The target was an SCP2 sterol-binding domain-containing protein from a Nitrososphaeria archaeon. Its site lay mostly on helices, with one stretch rich in phenylalanine and another that mixed nonpolar and acidic side chains.

Target sequence: MMISELLSILKKIVEDVNSDYVTKKILPSESLVIELRATDDGSVYYVEIGGNGLRILDKFEGQPESIIISNSENLVKLLKGELDPVKAFFFGKVKVEGSLDIAYILHERFKDYQRVRRL

The starting design was a 69-residue minibinder with three helices: MKELFDALAKAVSEIKDPEDLKRALEELQRRAREAAKRPLSREERGMLRRFRKIVAPFMELVEELMAAQ

The two are predicted to dock like this:
């Protein structure tokens, strides 16, 4: 299987956050799992976020806290900070199932990651 | 406090007319302001802060859409 751009970006984010003491320390102490669902190729990714850092899970049998649903291009743009999550949600480019407040927490954490990367 | 977030998600997903959405968002802001008039736990204060941060960019977007008409 060829590595998709979405998976490649997720792996880079996981590596960057896990190797950066400052970014890792701002993660919540209790872990949570989100699901990223790419509608165009049917890919599903589970990302664990919390006290262990970030991990892409091979399997997850529980209930994700939030499910973020879009095509892979929009998911990539979202993770790169090239797509405004508020506009994406409002205009229907991204669908969120589960907890919207968890999705907001992740959005705020992602802003902090981007600021660290740009300093 | 969860009901404010649920109502926000529902409003943004279902209301397409900017003027109708603005009224719904203003009502949710009013409900949040009413909730803030009584003693709140630390968790509840955190949830209200997050609610205000989420609503603000939606309000800005709606006003932009209305001004563009």
């Amino acid at each position: 299987m060829m590595i998709s751009e979405l998976l490649s970006i997720l792996k880079k984010i996981v590596e960057d956050v896990n190797s950066d003491y400052v970014t890792k320390k701002i993660l919540p102490s209790e872990s949570l799992v989100i699901e990223l669902r790419a509608t165009d190729d049917g890919s599903v990714y589970y990302v664990e976020i919390g006290g262990n850092g970030l991990r892409i899970l091979d399997k997850f049998e529980g209930q994700p806290e939030s499910i973020i649903i879009s095509n892979s291009e929009n998911l990539v743009k979202l993770l790169k900070g090239e797509l405004d999550p508020v506009k994406a949600f409002f205009f229907g480019k991204v669908k969120v199932e589960g907890s919207l407040d968890i999705a907001y927490i992740l959005h705020e954490r992602f802003k902090d990651y981007q600021r660290v990367r740009r300093l | 406090m969860k009901e404010l977030f649920d109502a926000l998600a529902k409003a943004v997903s279902e209301i397409k007319d900017p003027e109708d959405l603005k009224r719904a968002l203003e009502e949710l802001q009013r409900r949040a302001r009413e909730a803030a008039k009584r003693p709140l736990s630390r968790e509840e204060r955190g949830m209200l802060r997050r609610f205000r941060k989420i609503v603000a960019p939606f309000m800005e977007l709606v006003e932009e859409l209305m001004a563009a008409q």

All structures and binding effects described here were computed, and none was observed experimentally. Each round tested a binder mutation against the best design so far, called the reference. Residues numbered 84 and above belong to the target, and the rest to the binder.

The first round put leucine in place of Arg50, which lay in the binder's third helix against the target's Ile105. The design ranked about the same, so arginine stayed. Leucine also reached Ile105, suggesting that either side chain could supply this nonpolar contact, although Leu65 lost touch with Phe91.

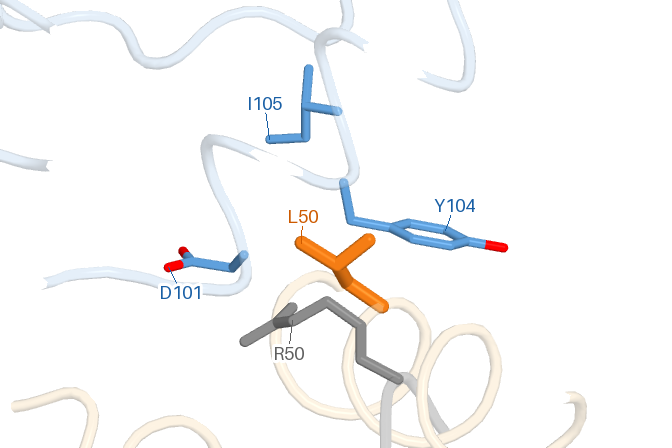
Leucine in place of Arg50 near Asp101, Tyr104 and Ile105, with the old side chain gray, the new one orange and target residues blue. Dashes in these pictures mark polar contacts in a single prediction; the text counts only contacts that most of the models share.

Next came leucine in place of Pro18, a second-helix residue with no steady target contact. Computed binding went up sharply, and this became the reference. Leu18 only grazed Phe90, while Val62 gained a contact with that ring. So little direct contact hardly explained the gain; replacing proline may have helped the helix settle.

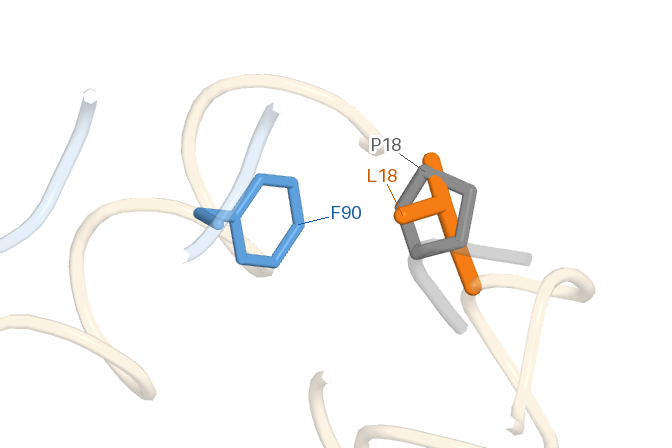
Leucine in place of Pro18, with the target's Phe90.

Tyrosine was then tried in place of Leu61, which rested on Lys87, Phe90 and Phe91 from the third helix. The design ranked far higher, and the mutation was carried forward. Tyrosine had the same partners, but its broad ring probably covered the phenylalanines and the lysine's hydrocarbon stem more fully.

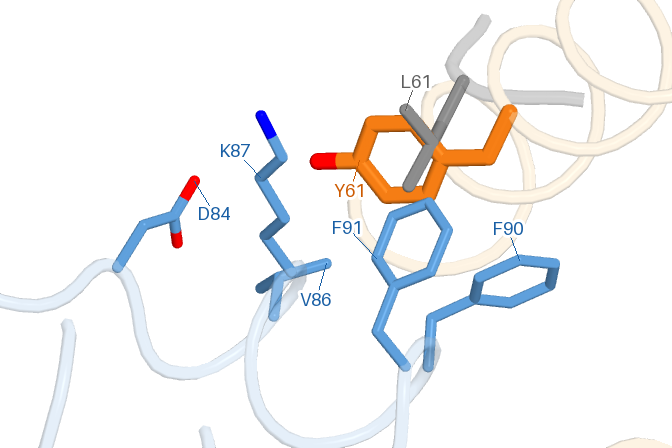
Tyrosine in place of Leu61, among Asp84, Val86, Lys87, Phe90 and Phe91.

One turn back along that helix, methionine went in place of Phe58, which touched Val86, Phe89 and Phe90. Predicted binding was stronger, so Met58 joined the reference. It kept those contacts, and Ile54 now reached Val86. A flexible nonpolar chain may have fitted this patch more closely than a rigid ring.

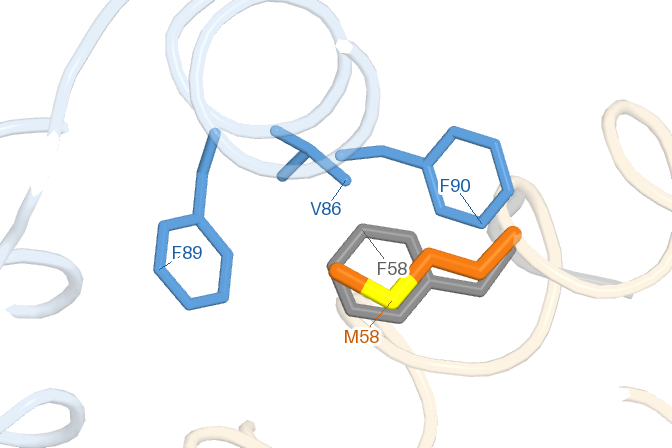
Methionine in place of Phe58, beside Val86, Phe89 and Phe90.

Alanine in place of Arg49 altered a third-helix residue that formed a salt bridge with the target's Glu108. The variant was inferior by the score and was dropped. Alanine made no steady contact, and Lys53 lost its hold on both Tyr104 and Glu108. The charge pairing probably helped secure this part of the helix.

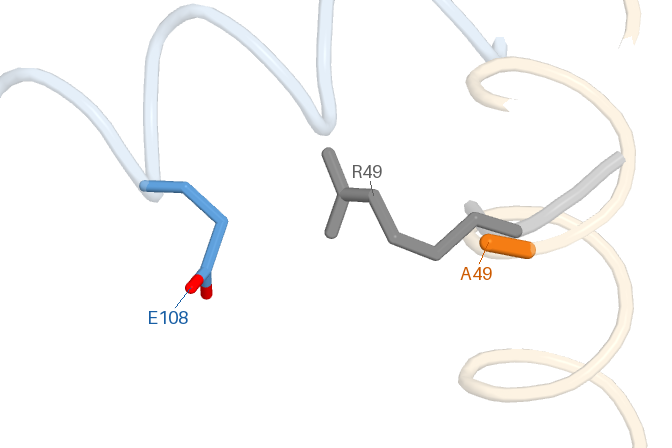
Alanine in place of Arg49, with the target's Glu108.

In the first helix, tyrosine was tested in place of Phe5, whose ring lay against Leu100 and Asp101. Computed binding was essentially unchanged, and phenylalanine was retained. Tyrosine kept both contacts and added a hydrogen bond to Asp101, while Ile54 left Val86. An exposed hydrogen bond often earns little, because water can serve equally well.

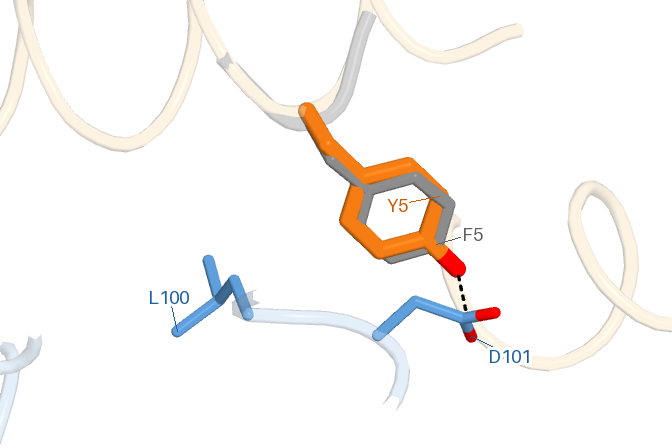
Tyrosine in place of Phe5, next to Leu100 and Asp101.

The following round put glycine in place of Leu65, which covered Phe90 and Phe91 from late in the third helix. This design ranked lower and was set aside. Glycine made no steady contact, and both the missing nonpolar surface and its poor support for helices could have contributed.

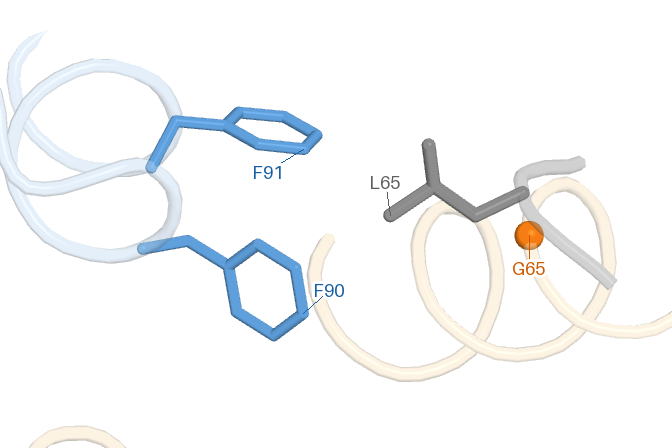
Glycine in place of Leu65, with Phe90 and Phe91.

Leucine in place of Tyr61 restored the starting residue where the ring had met Lys87, Phe90 and Phe91. Predicted binding was weaker, so tyrosine remained. Leucine reached the same partners, but Ile54 lost Val86. The reversal supported the idea that the larger ring suited this surface.

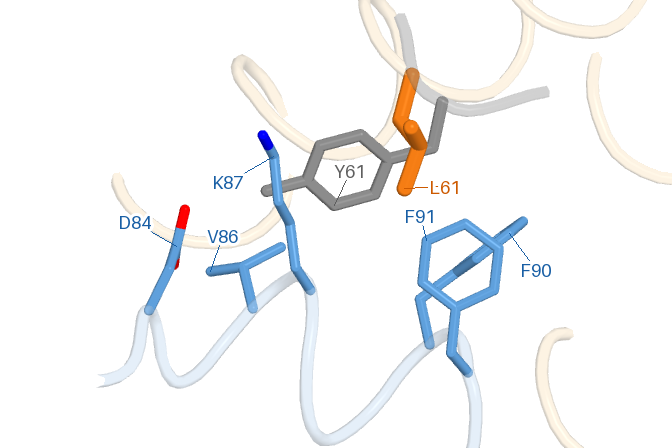
Leucine in place of Tyr61, among Asp84, Val86, Lys87, Phe90 and Phe91.

Glutamine was then introduced in place of Pro57, which sat against Val86 in the third helix. By the model, the variant was less likely to bind, and it was not kept. Glutamine still touched Val86 and formed a hydrogen bond with Asp84 in a target loop, but Lys53 came away from Tyr104. Proline's compact ring, or the shape it gave the helix, may have mattered more than the added bond.

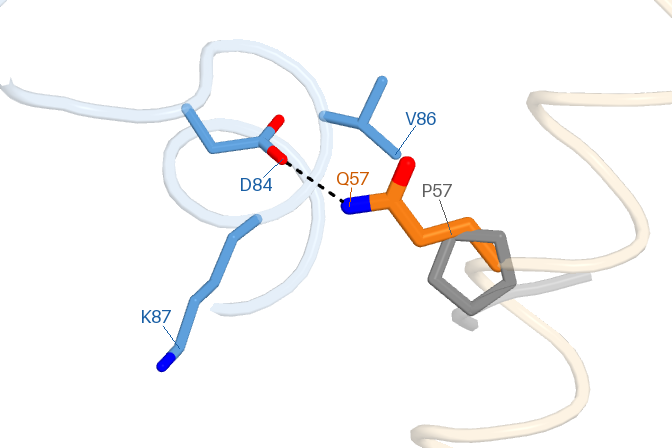
Glutamine in place of Pro57, near Asp84, Val86 and Lys87.

Phenylalanine in place of Met47 changed a third-helix residue that only brushed Asp101. Computed binding went down, leaving the reference as it was. The ring made fuller contact with Asp101, but covering a carboxylate with a nonpolar group may have cost it water without offering a polar partner.

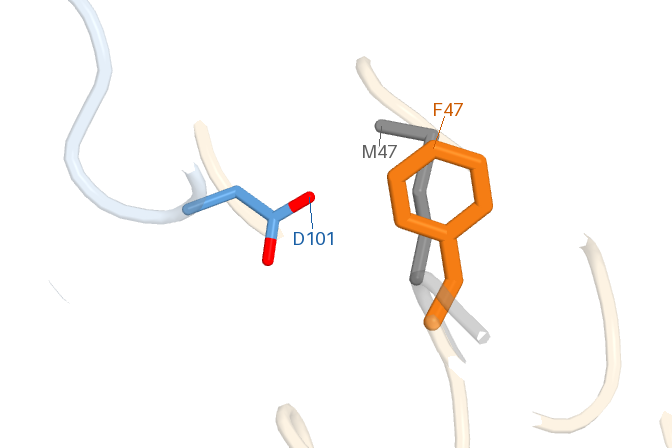
Phenylalanine in place of Met47, with the target's Asp101.

Another round tried glycine in place of Pro57, the neighbor of Val86. The design ranked far lower and was discarded. Glycine had no steady contact, the salt bridges from Arg49 and Lys53 to Glu108 disappeared, and Leu8 left Leu100, although Ala9 gained Phe89. These scattered changes suggested again that proline helped set the helix's position.

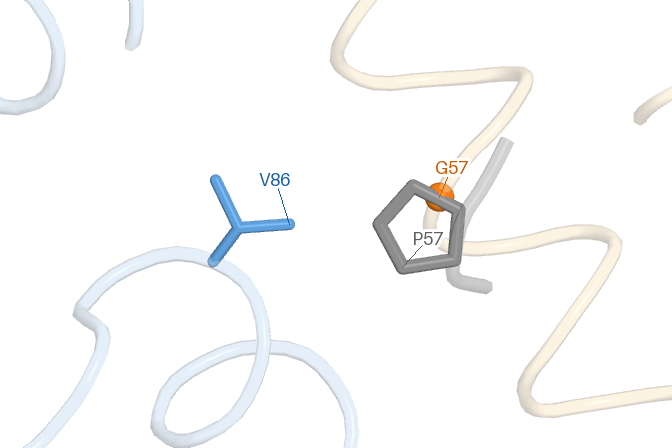
Glycine in place of Pro57, with the target's Val86.

Arginine was next placed in the first helix, in place of Phe5 and its contacts with Leu100 and Asp101. The variant was far inferior by the score and was rejected. No reliable bound arrangement emerged, so its contacts could not be read. Given that tyrosine had been tolerated, a ring against Leu100 seemed more useful than a positive charge near Asp101.

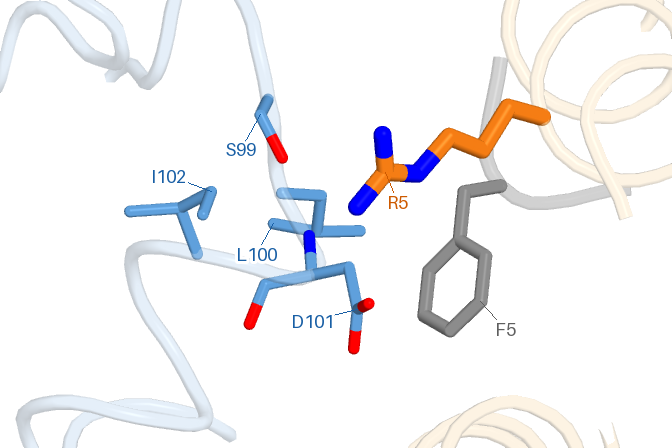
Arginine in place of Phe5, laid onto the earlier design's pose near Ser99, Leu100, Asp101 and Ile102.

Lysine in place of Met58 brought a charge to the residue facing Val86, Phe89 and Phe90. Predicted binding was much weaker, and methionine stayed. The model could not place this binder with confidence. Lysine is flexible like methionine, but burying its charged tip in a nonpolar patch was probably costly.

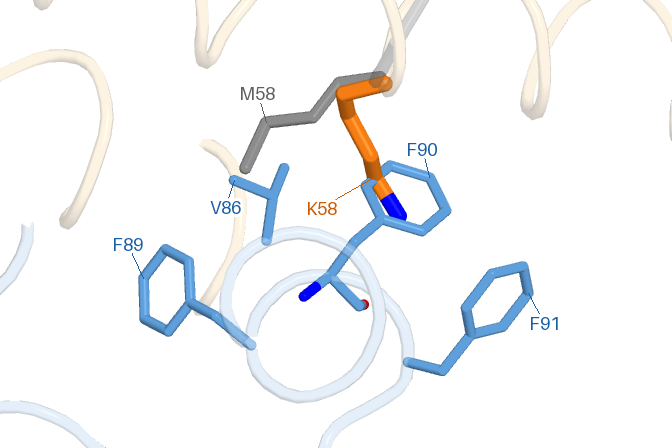
Lysine in place of Met58, laid onto the earlier design's pose beside Val86, Phe89, Phe90 and Phe91.

The adjacent stretch of the third helix then received isoleucine in place of Val62, which touched Phe90. The ranking hardly moved, and valine was kept. Isoleucine met the same ring, so its extra carbon apparently fitted without adding anything useful.

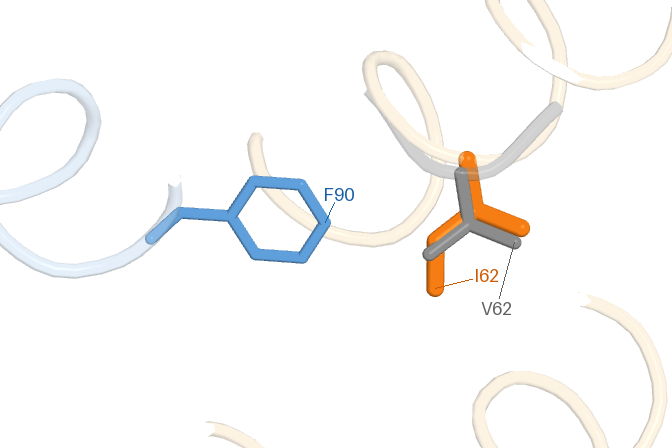
Isoleucine in place of Val62, with the target's Phe90.

Glutamine was tried in place of Ser13, a first-helix residue in faint contact with Phe89. Computed binding stayed about level, as did the reference. Glutamine lay against Phe89 and formed a hydrogen bond with the backbone of Val96. The cost of immobilizing a long polar side chain may have offset these gains.

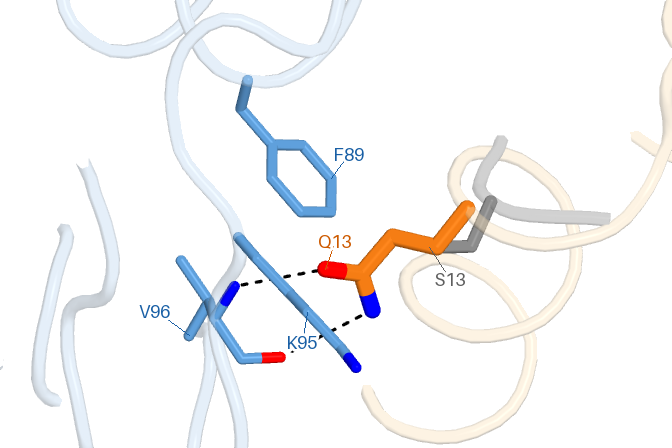
Glutamine in place of Ser13, near Phe89, Lys95 and Val96.

Phenylalanine then went in place of Ile54, which spanned Val86 and Tyr104 from the third helix. By the model, this design was much less likely to bind, and it was dropped. The ring kept both partners and reached Leu100, but Leu8 lost its own contact there. The added bulk probably crowded an already filled space.

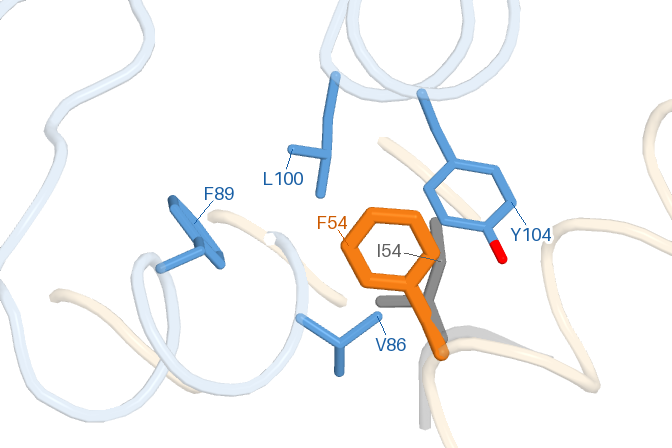
Phenylalanine in place of Ile54, among Val86, Phe89, Leu100 and Tyr104.

Glutamate in place of Arg49 reversed the charge on a salt-bridge partner of Glu108. Computed binding went down, so arginine remained. Glutamate made no steady contact, and Lys53 again lost Tyr104 and Glu108. The resemblance to the alanine result pointed to the missing positive charge as the shared cause.

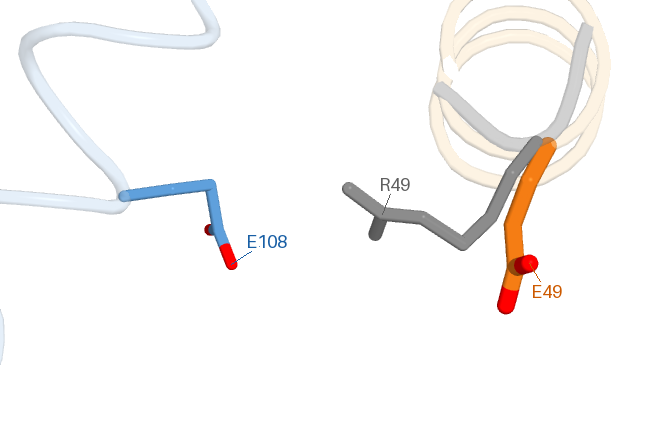
Glutamate in place of Arg49, with the target's Glu108.

Leucine was retested in place of Arg50, which by now formed a salt bridge with Asp101 and touched Tyr104, Ile105 and Glu108. This time the design ranked far lower and was not adopted. Leucine kept only Tyr104 and Ile105. Arg49 lost its salt bridge, Lys53 left Tyr104 and Phe5 left Leu100, despite new contacts from Lys2 to Ser99 and Asp101 and from Ala9 to Leu100. The mutation had probably been neutral earlier because arginine was then doing much less.

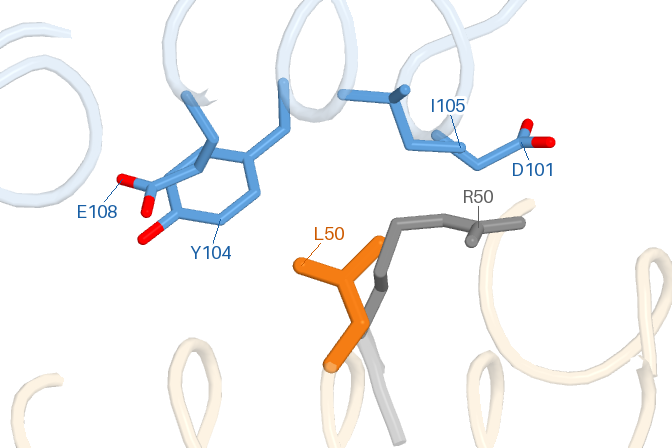
Leucine in place of Arg50, near Asp101, Tyr104, Ile105 and Glu108.

Proline was tested in place of Val62, the third-helix neighbor of Phe90. Predicted binding was far weaker, and the reference stood. The complex had no dependable predicted arrangement. Proline lacks a backbone amide hydrogen and may have distorted the helix here, even though it suited position 57.

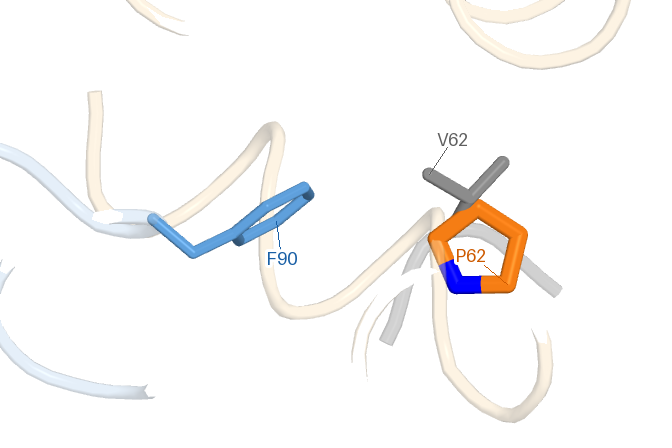
Proline in place of Val62, laid onto the earlier design's pose with Phe90.

The best design overall carried Leu18, Met58 and Tyr61. It ranked far higher than the start, and its interface was predicted with confidence.

Final sequence: MKELFDALAKAVSEIKDLEDLKRALEELQRRAREAAKRPLSREERGMLRRFRKIVAPMMEYVEELMAAQ

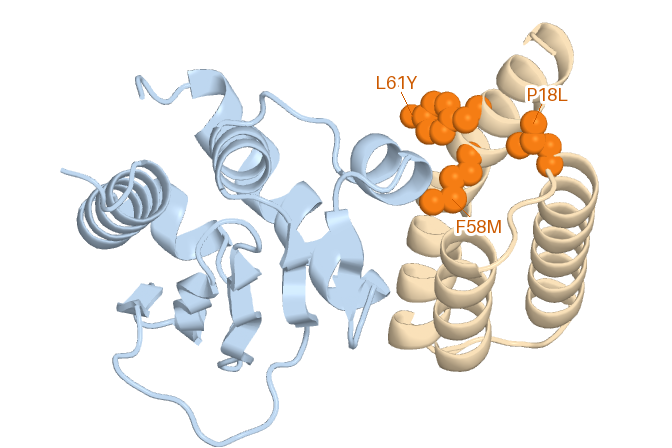
The whole final complex, with the target pale blue, the binder pale orange and side chains that differ from the start as orange spheres.

The predictions favored a binder that covered the target's Val86, Phe89, Phe90 and Phe91 with well-fitted, largely nonpolar side chains. That meant isoleucine at binder position 54, proline at 57, methionine at 58, tyrosine at 61, valine or isoleucine at 62 and leucine at 65. Val12 and Leu21 also lined this patch but were never varied, and leucine was preferred to proline at 18. The target's Leu100 was met by Leu8 and an aromatic ring at position 5, while its acidic Asp101 and Glu108 called for positive partners in Arg49 and Arg50, accompanied by Lys53.

The predictions argued against positive charge at 5 or 58, phenylalanine at 47 or 54, glycine at 57 or 65, proline at 62, and giving up either arginine once its salt bridge had formed. Extra hydrogen bonds from positions 5, 13 and 57 brought no computed gain, so close nonpolar fit and matched charges appeared to matter most.